# Shaping a minibinder against a Tox-PL-2 domain-containing protein

The target is a Tox-PL-2 domain-containing protein from Cyanophyceae, possibly a single domain of it: MSQLSEEEIFQEIGKIIQRFDLYQCDACARAILQWLQANNIQGKILKLKTATRRDGYILSWRLERQDITNSITQTGVHYGVEVLGRVFDNLSVEGMTREDWLNDFDCPSHQFILTELDSL

The starting design is a minibinder of 92 residues: MTLVEQFAAAIEGFKFEVIEEVLERARNELSPDDFERFLEELLARIKREVRELENDGDADEDDIDLRKLMIRLVARVLARVREKREAREAAQ

This is the structural model for those sequences.
Amino acid sequence: MSQLSEEEIFQEIGKIIQRFDLYQCDACARAILQWLQANNIQGKILKLKTATRRDGYILSWRLERQDITNSITQTGVHYGVEVLGRVFDNLSVEGMTREDWLNDFDCPSHQFILTELDSL
Amino acid sequence: MTLVEQFAAAIEGFKFEVIEEVLERARNELSPDDFERFLEELLARIKREVRELENDGDADEDDIDLRKLMIRLVARVLARVREKREAREAAQ
């Protein structure tokens, strides 16, 4: 099969995500990007970083709704993969718009720096 | 030392893992009503601490920023706890 539908692509990404835990955002993003490349699908890495080093505590409101208030990182950095207008990360199997993804996070300074990357 | 005092001390020390641990213990060990009361007391205390820090000309911005994040977190957790209680009462 030389082409996958958008729904099939998102389902396969969700399967990949299920293999990863809370502090494995980089491994998850790499696995998603590798799968996309193997299937000739374009994707990009979104790197979200807190503005200062003392902001190493990032909350995810998706996780807070599940009573998980742990920081999603120890370094103040979080990664996602944007593909076909959706952003995917290790925190949930379904994709989000970029706006909703960015608004899902908070940190002490309330400020983030977003960088787009072709690879990790 | 009360759970509220433990949380406040962890904030002061920037001990993120202790903050997470105290909140989890409070959620799991207290009754729903006691947990709601814990969150209310905690929120009031952190808000007072922010006001005191903002009135202190020497306060570190990092101390204020962390407490503001905690206010946002605790307020959302409290709102959800209250919604669950109200839903249970409406179903009675």

The site combines nonpolar and aromatic target residues (Y57, L59, W61 and P108) with charged ones (R54, E64, R65, D67 and D106). The binder meets it mainly through helices 2 and 4. Each round makes one or more replacements in the parent, meaning the best design so far. All effects on binding, like the structures behind them, are computed estimates that experiments would have to confirm.

## Around target P108 and Y57

Round 1 makes D65H in helix 4, where the binder's aspartate rests against target P108 and S109. The result is a large predicted loss, and the parent stays. No reliable bound arrangement emerges, but a histidine ring may be too bulky beside this target loop.

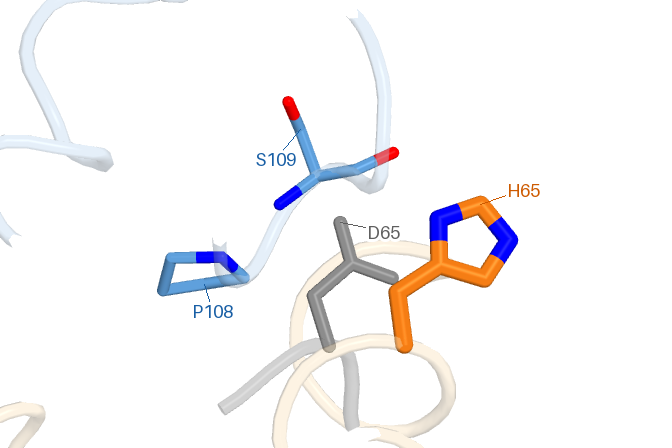
Binder replacement D65H beside target P108 and S109, with the old side chain in gray, the new one in orange and target residues in blue. The close-ups each come from a single predicted structure, whose polar contacts are dashed; the text follows the consensus of the predictions, so the two can differ.

Round 2 tries F16H in helix 2, changing a phenylalanine that lies against target Y57. The modelled interface improves, and this variant becomes the parent. Histidine keeps the Y57 contact, while binder E20 loses its own contact with that ring. A more polar aromatic residue may suit the position, although the contacts alone do not explain the gain.

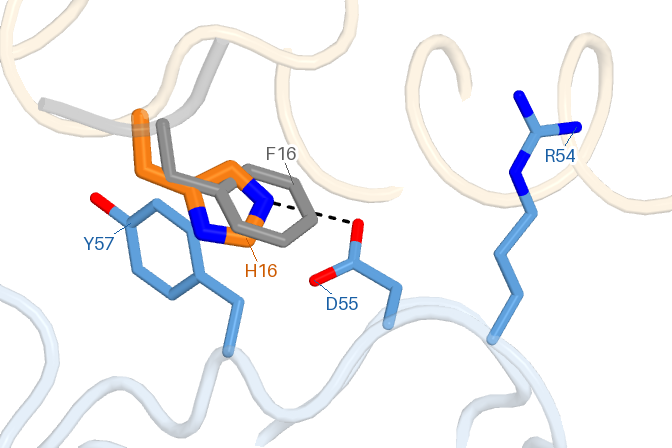
F16H with target R54, D55 and Y57.

## Target D106 and the aromatic surface

Round 3 introduces R72E in helix 4. The binder's arginine forms a salt bridge with target D106, donates a hydrogen bond to the backbone of C107 and leans on H110. The variant is expected to be a weaker binder and is set aside. Glutamate touches target W61 but gives up the arginine's interactions, and its negative charge probably repels nearby D106.

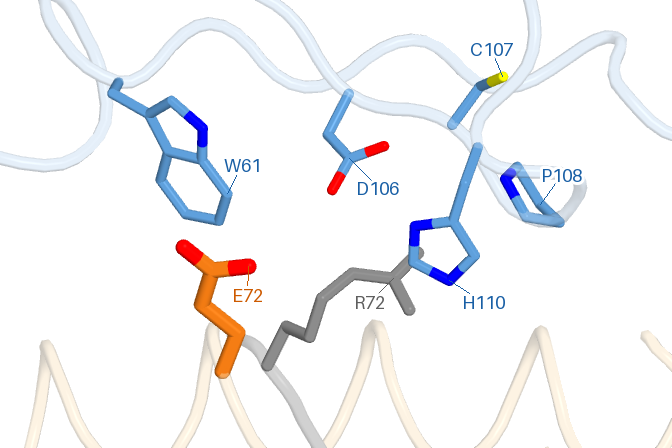
R72E among target W61, D106, C107 and H110.

Round 4 changes the same arginine, partner of target D106, C107 and H110, through R72K. A predicted loss follows, so the parent is retained. Lysine preserves the salt bridge and touches target W61, but lacks the C107 hydrogen bond and the H110 contact. Positive charge thus seems insufficient: arginine's flat, branched tip can engage several partners in a way that lysine's amine apparently cannot.

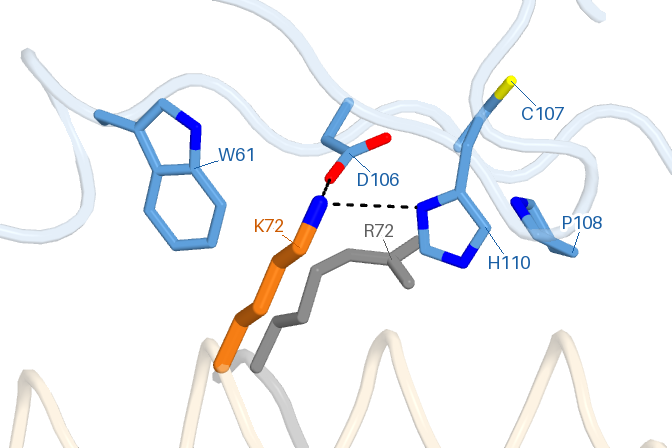
R72K among target W61, D106, C107 and H110.

Round 5 applies H16Y to the histidine lying against target Y57. Predicted binding is essentially unchanged, and binder H16 stays. Tyrosine maintains the contact and adds a hydrogen bond to the backbone of target R54, with no net benefit. Together with round 2, this suggests that either polar ring serves better here than phenylalanine.

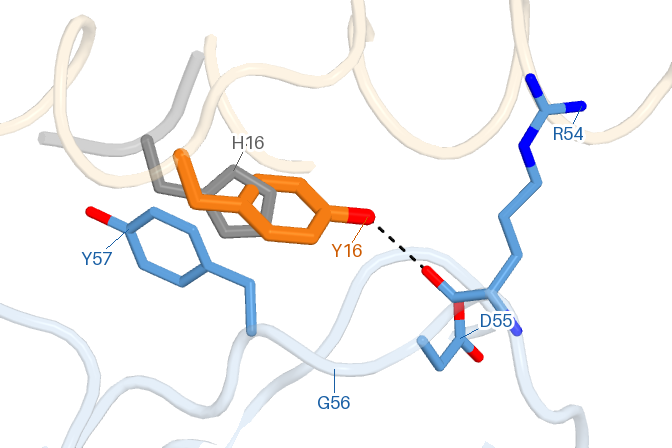
H16Y with target R54, D55, G56 and Y57.

In round 6, R72V replaces the arginine that engages target D106, C107 and H110. The modelled interface deteriorates, and the replacement is dropped. Valine contacts only target W61. Binder D65 and L69 pick up contacts with target H110, but these apparently cannot make up for the missing salt bridge and C107 hydrogen bond.

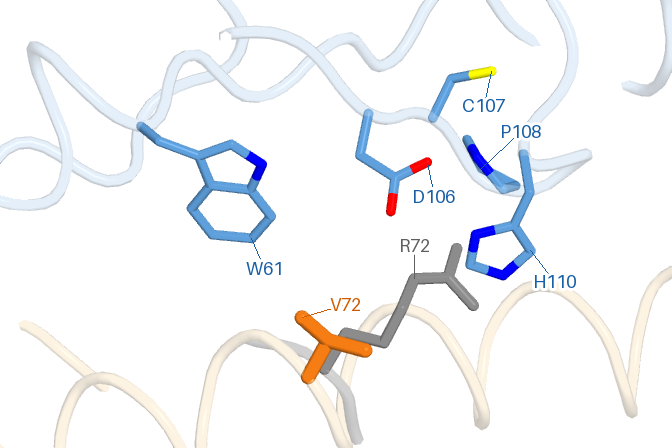
R72V among target W61, D106, C107 and H110.

## Along the binder's helical face

Round 7 combines R27Y+L69M+L73Y+R76P. In the parent, R27 pairs with target D67, and L69 nestles among target Y57, L59 and D106 to P108. Binder L73 meets target L59 and T69, while R76 lies against target W61. The predicted loss is large, and the parent stands. The variant finds no dependable placement on the target. Proline, which lacks a backbone amide hydrogen, may disrupt helix 4, but the four effects cannot be separated.

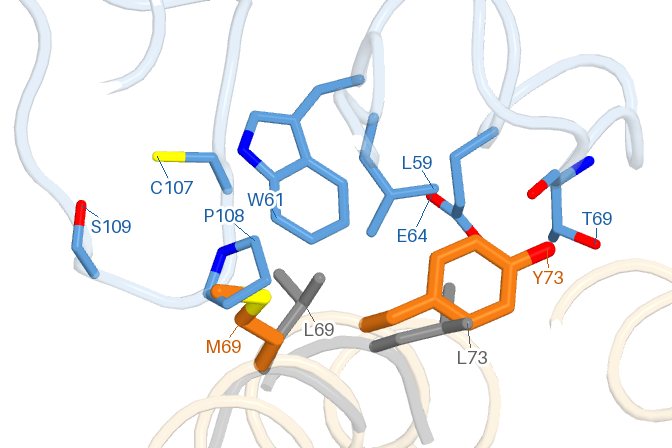
L69M and L73Y overlaid on the parent's pose, near target L59, W61, T69 and P108.

Round 8 makes F14L+R27G+D62A+R72P. Binder F14 and D62 touch target R54, R27 pairs with target D67, and R72 holds the target's D106 loop. This variant is expected to be a far weaker binder and is discarded. Its bound position is uncertain. Glycine and proline both tend to destabilize helices, and here they also remove salt bridges, so several causes are plausible.

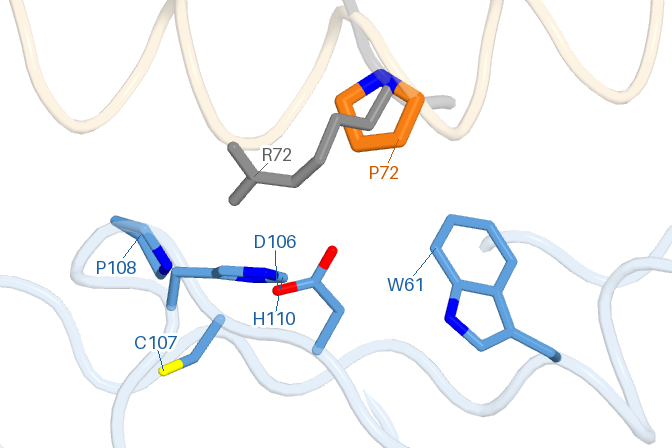
R72P overlaid on the parent's pose, near target W61, D106, C107 and H110.

Round 9 tests R72Y alone, at the arginine contacting target D106, C107 and H110. The modelled interface deteriorates sharply, leaving the parent in place. No convincing complex is obtained. Tyrosine cannot supply the salt bridge, and since it fares worse than the similarly uncharged valine, its rigid bulk may be an added burden.

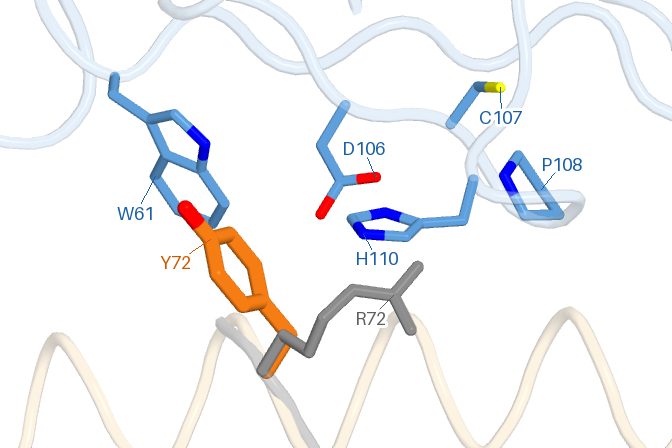
R72Y overlaid on the parent's pose, near target W61, D106, C107 and H110.

Round 10 joins E20K+D65N+L73Y+R76P. Binder E20 hydrogen-bonds to target N70 and the S71 backbone, and D65 touches target P108 and S109. Binder L73 covers target L59 and T69, and R76 meets target W61. A large predicted loss results, and none of the replacements is kept. There is no trustworthy complex to inspect. L73Y+R76P also appears in round 7, which casts suspicion on that pair without isolating either member.

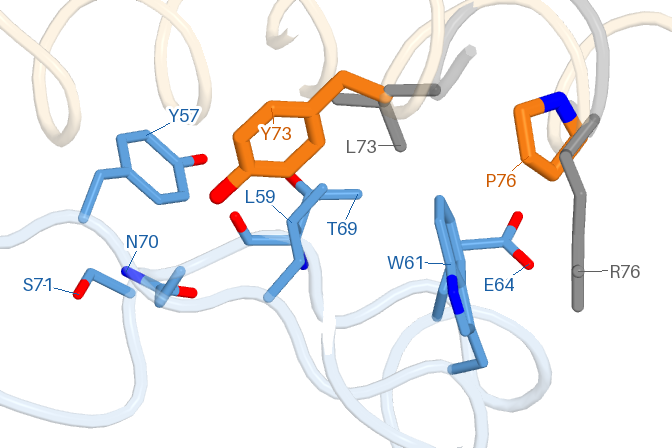
L73Y and R76P overlaid on the parent's pose, near target L59, W61, E64 and T69.

## The charged patches at target R54 and D67

Round 11 makes D60E, lengthening a binder loop residue that forms a salt bridge with target R54. The prediction stays about level, and the parent keeps D60. Glutamate makes no persistent contact with the target, which suggests that this salt bridge contributes little.

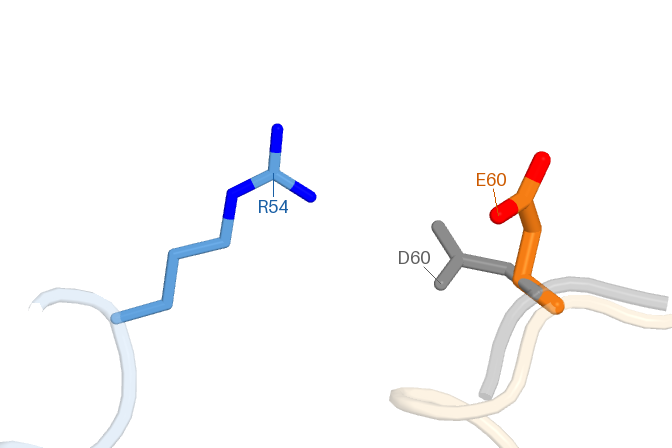
D60E beside target R54.

Round 12 introduces E24N+E61Q+V81A+K84R, the first in helix 2 and the rest in helix 4. None of the old residues touches the target consistently. The outcome is a predicted gain, and all four replacements pass into the new parent.

Binder R84 now forms a salt bridge with target D67, which binder N24 also grazes, while Q61 and A81 make no lasting contact. Binder R80 gives up its own bridge to D67 and some contacts with target E64. Arginine's reach at position 84 may help, as may removing negative charge near D67, but no single replacement can take the credit.

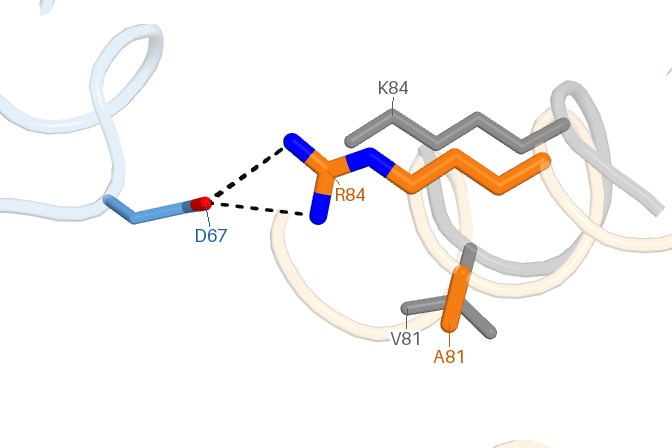
K84R and V81A with target D67.

## From target R54 across to the D106 loop

Round 13 makes F14M+H16L+L66F+R72F. Binder F14 rests on target R54, binder H16 and L66 both touch target Y57, and R72 engages target D106, C107 and H110. A much weaker binder is expected, so the parent is unchanged. The variant cannot be placed reliably. Losing R72 is a likely contributor given the single replacements there, although the other changes may add to the effect.

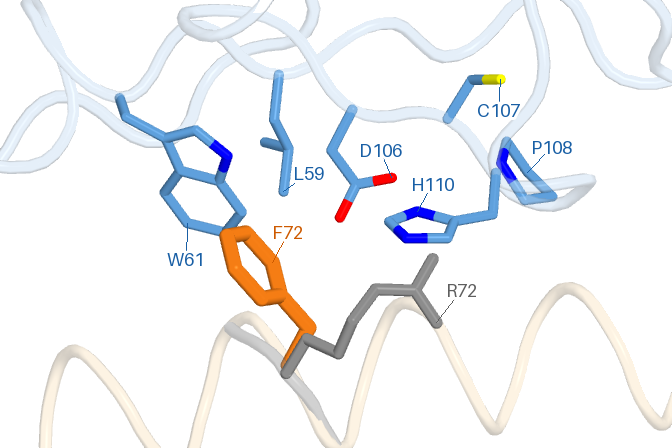
R72F overlaid on the parent's pose, near target L59, W61, D106 and H110.

Round 14 tries F14K+L66H+L69Y+R72Y. The parent's F14 touches target R54, its L66 and L69 touch target Y57, and L69 also meets target L59 and shares the D106 loop with R72. The modelled interface deteriorates greatly, and the variant is dropped. Its binding geometry is unresolved. R72Y alone gives a large predicted loss in round 9, so this result says little about its companions.

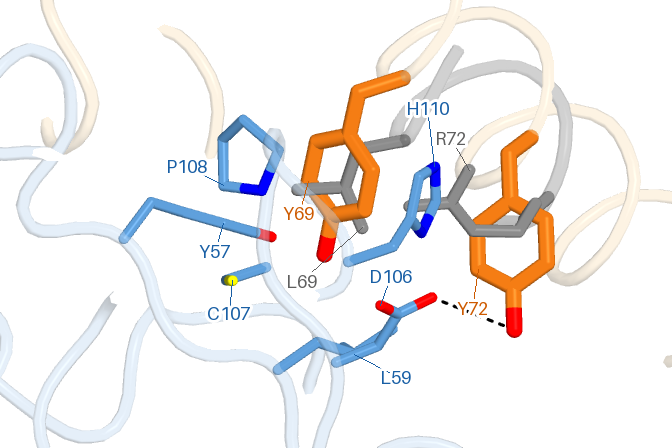
L69Y and R72Y with target Y57, L59, D106 and P108.

## The start of helix 4 and the length of helix 2

Round 15 places D62P near the start of helix 4, where the aspartate lies against target R54 and forms a salt bridge with it. There is no appreciable predicted gain or loss, and the parent stays. Proline still touches R54, although binder F14 no longer does. Proline is probably tolerated because the first turn of a helix does not need its backbone amides for helical hydrogen bonds.

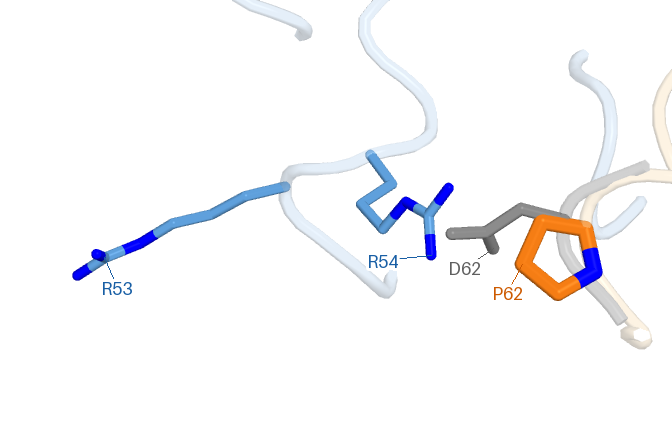
D62P beside target R53 and R54.

Round 16 reverses a charge with E17R, at a glutamate that only brushes target Q74. The variant is expected to bind about as well as the parent and is not adopted. Arginine makes the same glancing contact, so charge seems to matter little here.

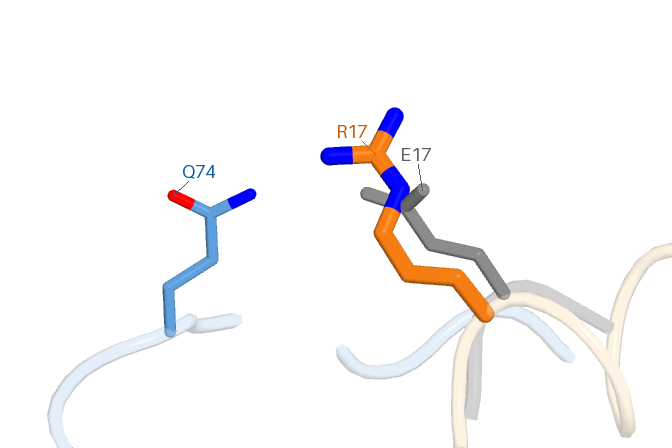
E17R beside target Q74.

Round 17 makes V22I at a helix 2 valine with no regular target contact. The modelled interface holds roughly level, and V22 stays. Isoleucine likewise finds no partner on the target. The salt bridge between binder D62 and target R54 disappears, apparently at little cost.

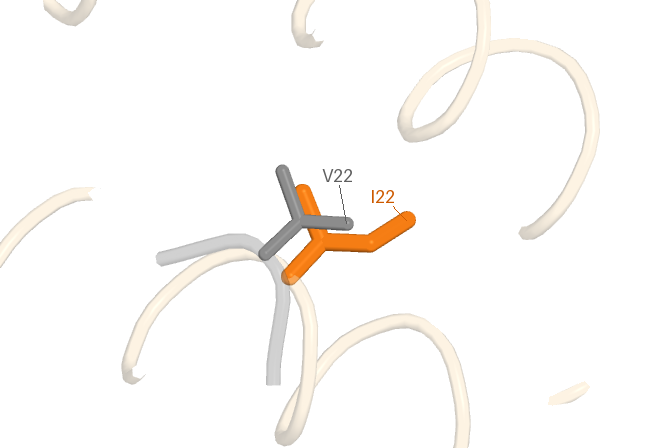
V22I in the binder, with no target residue near enough to be drawn.

Round 18 applies D62S to the aspartate paired with target R54. Predicted binding hardly moves, and the parent is retained. Serine only skims R54. As with D60E and D62P, an individual salt bridge to this arginine looks dispensable, perhaps because water competes well for these charges.

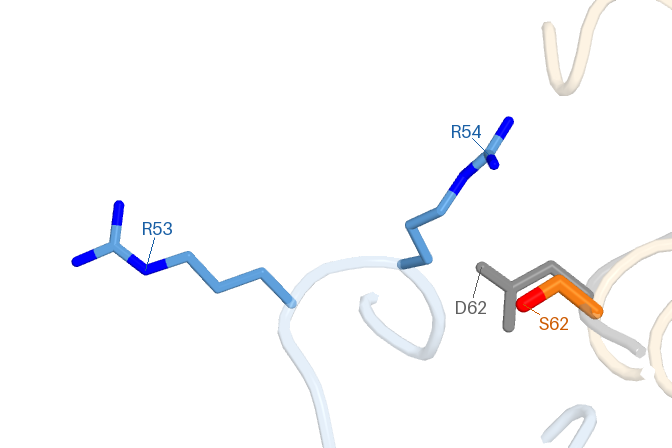
D62S beside target R53 and R54.

Round 19 makes E20D, shortening a glutamate that touches and hydrogen-bonds to target N70. The variant is expected to be a stronger binder and becomes the parent. Aspartate lies against target Y57 and N70, and hydrogen-bonds to Y57 and the S71 backbone. Nearby, binder H16 gains contact with target R54, binder I19 meets target Y57, and binder N24 hydrogen-bonds to target N70, while binder L66 leaves Y57. The shorter side chain may let helix 2 settle closer to the target.

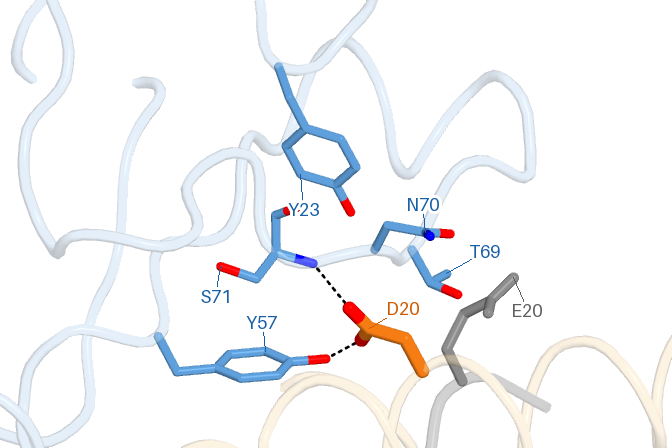
E20D with target Y23, Y57, T69, N70 and S71.

## The whole interface

The best design carries F16H+E20D+E24N+E61Q+V81A+K84R and shows a large predicted gain over the start, with a confidently modelled interface.

Its sequence is: MTLVEQFAAAIEGFKHEVIDEVLNRARNELSPDDFERFLEELLARIKREVRELENDGDADQDDIDLRKLMIRLVARVLARARERREAREAAQ

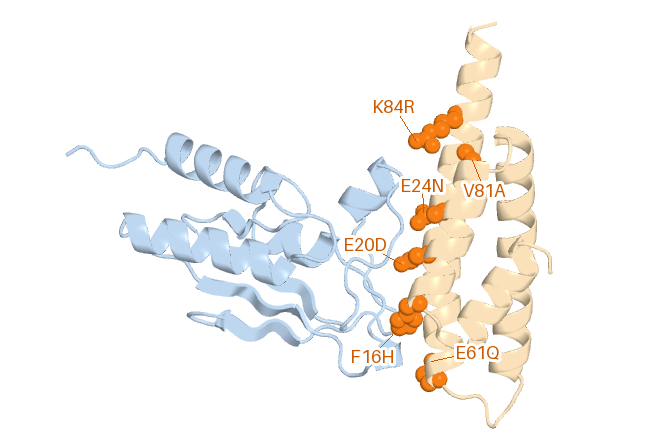
The final complex, with the target in pale blue, the binder in pale orange and side chains that differ from the start as orange spheres.

The predictions most clearly favor arginine at binder position 72, where it combines a salt bridge to target D106 with hydrogen bonds to the same loop. They also strongly prefer aspartate to histidine at binder position 65, beside target P108. Binder L69 and L73 cover the nonpolar surface around target L59. Leucine is the cautious choice at both, although neither is tested alone.

On helix 2, the predictions favor a polar ring, histidine or tyrosine, at position 16 against target Y57, and a short acidic side chain at position 20 near target Y57 and N70. Binder arginines 27, 76, 80 and 84 complement the target's acidic E64 and D67, and binder N24 bonds to target N70. Support for N24 and R84 comes only from a combined replacement.

Binder positions 17, 22, 60 and 62 tolerate the replacements tried. The predictions argue against replacing R72, even with lysine, and against histidine at position 65. Less directly, they caution against crowding the leucine positions with aromatic rings or placing proline or glycine in the middle of the contacting helices.